The target was a protein-tyrosine-phosphatase from Pseudomonadota.

Target sequence: MTSAILFVCLGNICRSPAAEGVFRALAPNVRTDSAGTGGWHVGEPPYGAMQGAAQARGVDLSDLRARQFRTDDFTRFDLIIAMDGQNLRDIEALRPKGNATPLRLFTDYAPDAGMDHVPDPYYTRDFDGTLDLIERAARGLCATL

Starting binder sequence: MTELERRAMAFFFELHARGEPLTDEEQGRHMRAFVRRFLAEQGEDPNDTDLVQEHFEVVLMVLFYLRKNYFQ

All structures and binding outcomes described here were computed, and none was measured in an assay.

Carrying L60A, the binder was predicted to attach to the target far less firmly. L60, in the binder's third helix, had rested against the target's W40, and with alanine the complex could not be modelled reliably. Alanine offers only a methyl group, probably too little to cover a broad tryptophan ring. L60 was kept.

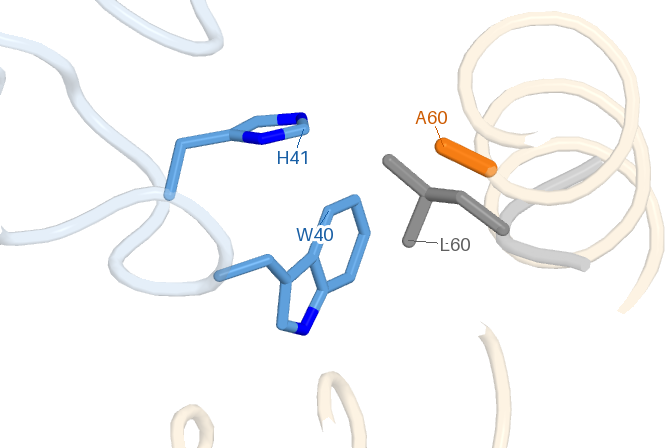
L60A beside target W40 and H41, with the old side chain in gray, the new one in orange and target residues in blue. Dashes in these pictures mark polar contacts in a single prediction; the text counts only contacts that most of the models share.

Once L60K was made, the predicted interaction was severely undermined. Where leucine had met target W40, lysine gave no dependable binding arrangement. Lysine has ample length, so its charged tip was the likelier problem beside the largely nonpolar ring. The parent sequence stayed unchanged.

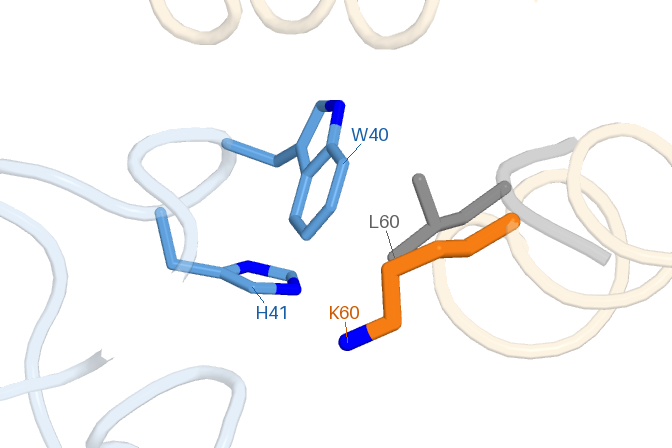
L60K with target W40 and H41.

With E57H, binding rose sharply, according to the model. In the third helix, E57 had hydrogen-bonded to target H41 and lain against target Y122; histidine kept only the Y122 contact. Its ring may suit the tyrosine better, or removing a negative charge may have helped. Losing a hydrogen bond therefore need not be costly. This variant became the parent sequence.

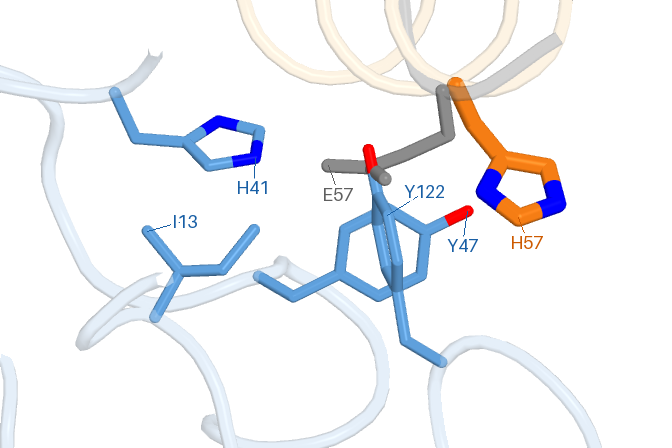
E57H among target I13, H41, Y47 and Y122.

The modelled interface after Q27D was much less stable. In the parent sequence, Q27 of the second helix both touched target W40 and hydrogen-bonded to it, whereas the variant could not be placed with confidence. Aspartate is shorter, charged and lacks glutamine's hydrogen-bond donor, any of which could have spoiled the fit. Q27 was retained.

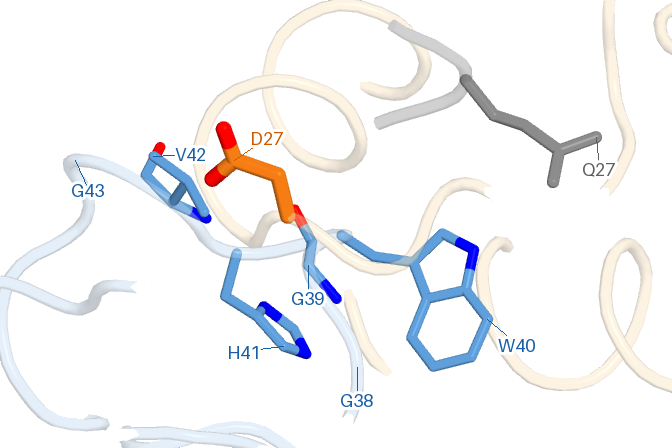
Q27D, laid onto the earlier design's pose, with target G38 through G43.

The model suggested that E25R left affinity lower than before. At this second-helix position, both glutamate and arginine touched target V42, so the contacts did not explain the decline. The substitution was dropped.

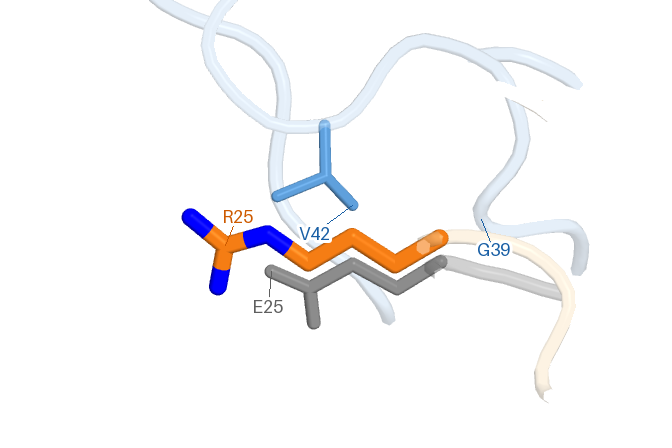
E25R near target G39 and V42.

With F56Q, the binder was expected to hold the target less firmly. F56, in the third helix, had nestled against target W40 and H41. Glutamine still reached H41 but exchanged the packing against W40 for a hydrogen bond to its backbone, and the binder's L63 also lost touch with W40. The new bond apparently could not repay the lost nonpolar contact, and F56 stayed.

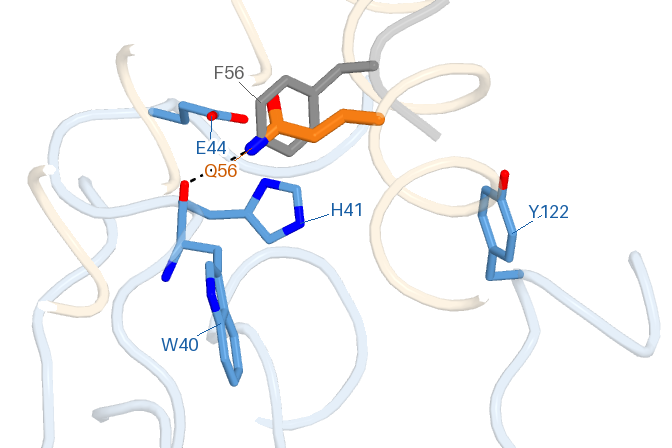
F56Q with target W40, H41, E44 and Y122.

Once E25F was introduced, the computed interaction was greatly weakened. Phenylalanine met target V42 just as glutamate had, again leaving no explanation in the contacts. Since arginine had also done worse, the position may favor a negative charge or a less bulky side chain. The parent sequence kept E25.

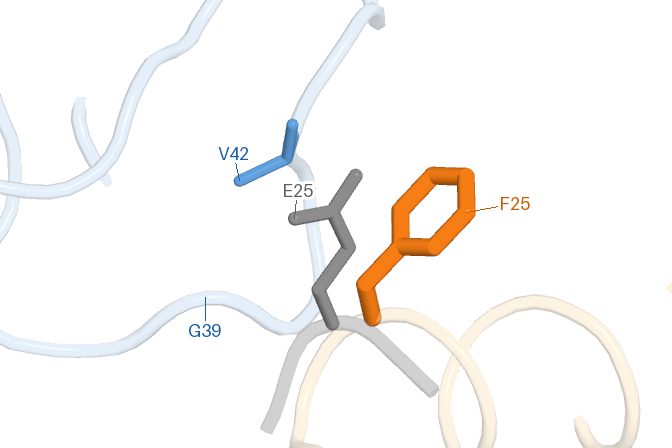
E25F near target G39 and V42.

Q53I was tried, and predicted binding dropped steeply. From the third helix of the parent sequence, Q53 hydrogen-bonded to the backbone of target P45, P46 and G48 and leaned against Y47. The variant yielded no trustworthy complex. An isoleucine side chain cannot form hydrogen bonds, which probably left this stretch of target backbone without a partner. The substitution was discarded.

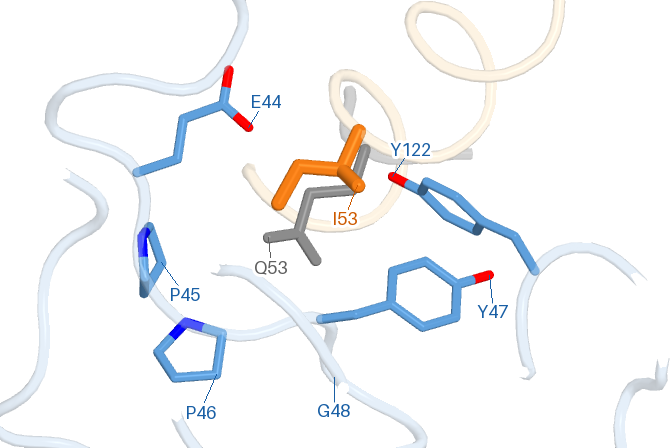
Q53I alongside target E44 through G48 and Y122.

After D24I, the interface was predicted to be far less stable. D24, in the second helix, had hydrogen-bonded to the backbone of target G39 while touching G39 and W40. With isoleucine, the binder's placement became uncertain. Glycine leaves its polar backbone accessible, and a branched hydrocarbon seemed a poor match for it. The variant was set aside.

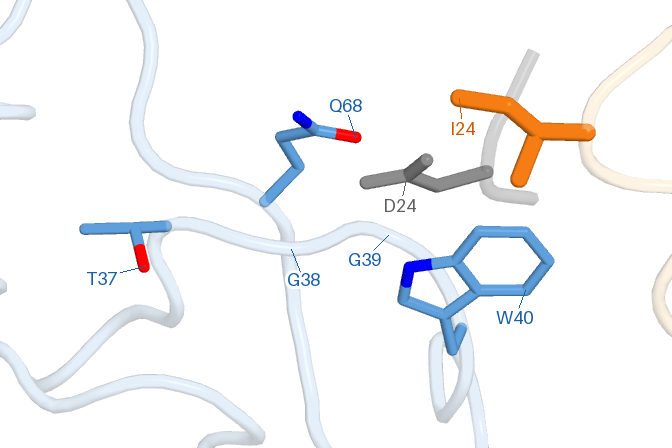
D24I beside target T37 through W40 and Q68.

The model put affinity with L60E far below that of the parent sequence. Glutamate preserved leucine's contact with target W40, touched Y122 and hydrogen-bonded to Y122 and Y123, while the binder's F64 gained a contact with target Y123. These additions may have been outweighed by the cost of removing a charged group from water. Taken with alanine and lysine, the result pointed to a need for nonpolar bulk, and L60 remained.

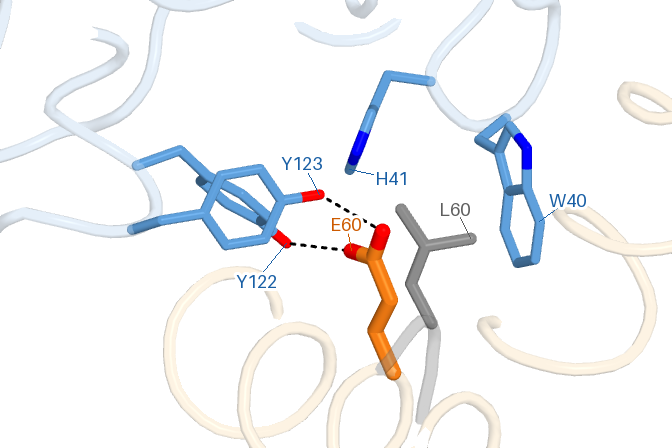
L60E among target W40, H41, Y122 and Y123.

Carrying Q53L, the binder was predicted to attach much more weakly. No reliable arrangement replaced the one in which glutamine had bonded to the backbone of target P45, P46 and G48. Leucine branches differently from isoleucine yet also fared badly, suggesting that the missing amide mattered more than shape. Q53 was kept.

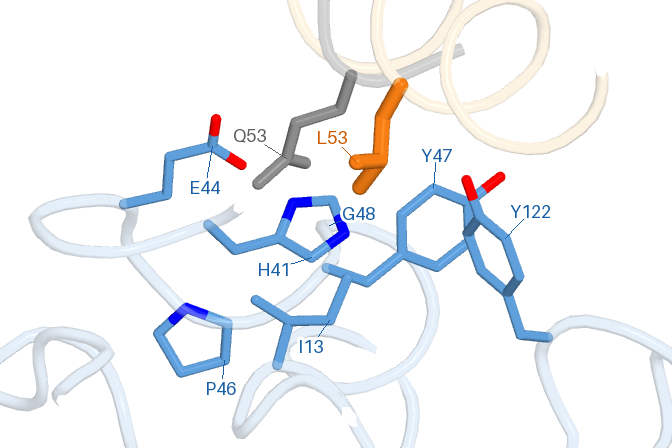
Q53L with target I13, H41, E44, P46, Y47, G48 and Y122.

Once D24H was made, the modelled interaction remained about as strong as in the parent sequence. Histidine reproduced aspartate's hydrogen bond to the backbone of target G39 and its contacts with G39 and W40. A negative charge thus seemed dispensable here, provided the residue could still make that bond. With no clear gain, the substitution was not carried forward.

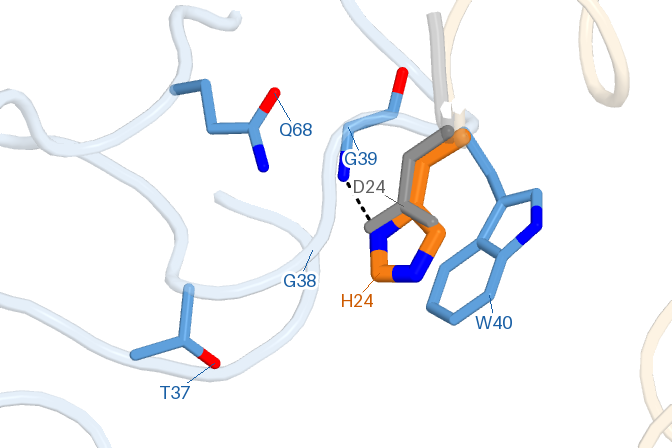
D24H beside target T37 through W40 and Q68.

When F56R was tried, binding fell sharply in the model. Arginine gave up phenylalanine's packing against target W40 and H41 for a hydrogen bond to the W40 backbone and a salt bridge with target E44. The binder's M31 came into contact with W40, but its R32 lost its own bond to that residue's backbone. As with glutamine, polar links appeared to be a poor exchange for an aromatic ring, so F56 was retained.

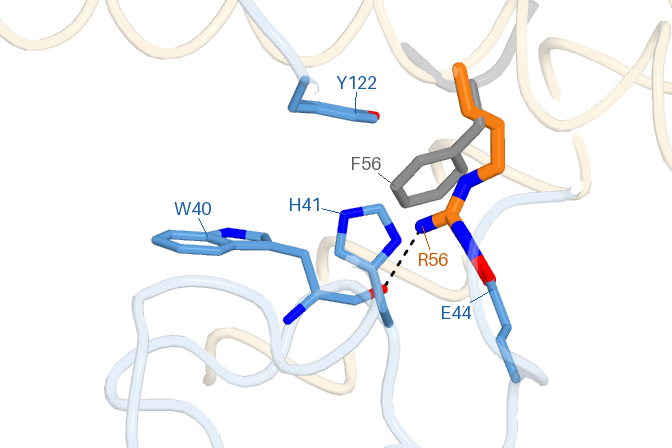
F56R with target W40, H41, E44 and Y122.

The predicted interface after D24E was more stable. Like aspartate, glutamate hydrogen-bonded to the backbone of target G39 and touched G39 and W40, so the contacts alone did not account for the gain. Its extra methylene group may have let it reach the loop with less strain. D24E joined E57H in the parent sequence.

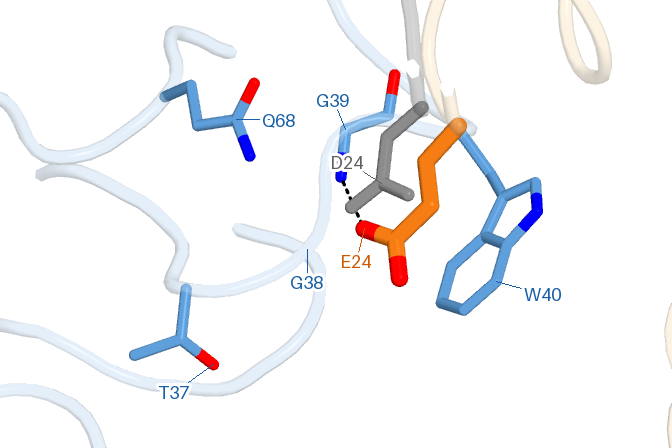
D24E beside target T37 through W40 and Q68.

The model suggested that L63F left affinity higher than before. Both leucine and phenylalanine at this third-helix position lay against target W40, and in the variant the binder's E24 gained a hydrogen bond to target Q68. The larger ring may have covered the tryptophan better, although the new bond could also have contributed. L63F was added to the parent sequence.

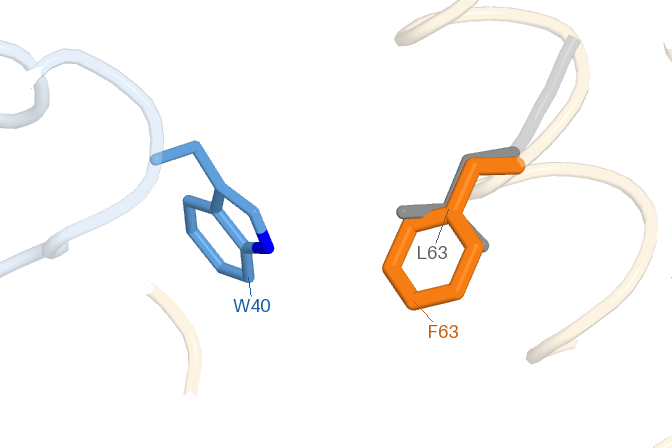
L63F with target W40.

Carrying Q53I on this updated parent sequence, the binder was expected to attach far less firmly. This time a complex could be modelled: isoleucine touched target Y47 and Y122, and its own backbone hydrogen-bonded to Y122. The binder's D50 gained a bond to the backbone of target G48, and its E54 touched and hydrogen-bonded to target Y47. Glutamine's bonds to the target backbone at P45, P46 and G48 were gone, however, and the new contacts apparently could not replace them. Q53 stayed.

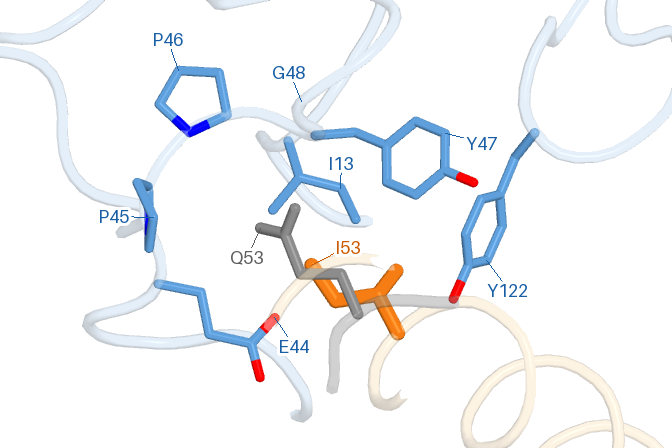
Q53I alongside target E44 through G48 and Y122.

The best design combined E57H, D24E and L63F. It had a confidently modelled interface and was predicted to bind far better than the starting binder.

Final binder sequence: MTELERRAMAFFFELHARGEPLTEEEQGRHMRAFVRRFLAEQGEDPNDTDLVQEHFHVVLMVFFYLRKNYFQ

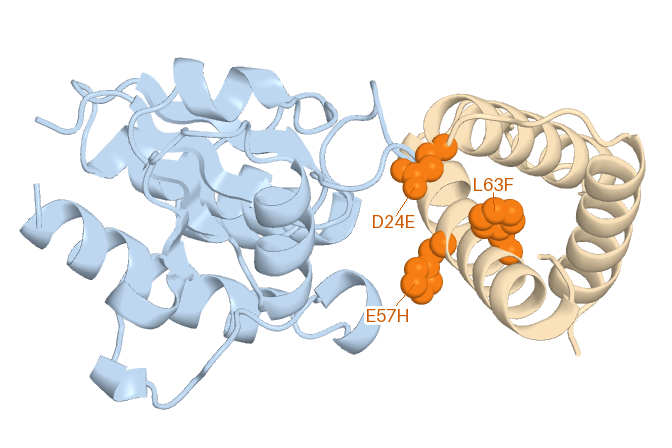
The whole final complex, with the target in pale blue, the binder in pale orange and the side chains changed by D24E, E57H and L63F as orange spheres.

Overall, the predictions favored a binder that surrounded target W40 with large nonpolar side chains, supplied by F56, L60, F63 and F64 of the third helix. Phenylalanine did better than polar residues at binder position 56 and better than leucine at 63, while position 60 tolerated neither shrinking to alanine nor a charge of either sign. On the same helix, histidine was preferred to glutamate at 57, beside target Y122. The binder's M61 met target Y123 and its R32 formed a salt bridge with target E44, but these two, like F64, were never varied.

Along the target's backbone, the predictions favored hydrogen-bonding side chains: glutamine at binder position 53 for target P45, P46 and G48, and a polar residue at 24 for target G39, with glutamate the best of those tried. They also favored keeping the binder's Q27 against target W40 and its E25 against target V42. The changes to avoid were placing hydrocarbon side chains at binder positions 24 and 53, and trading the nonpolar packing around target W40 for polar or charged groups, even when those groups formed new hydrogen bonds or a salt bridge.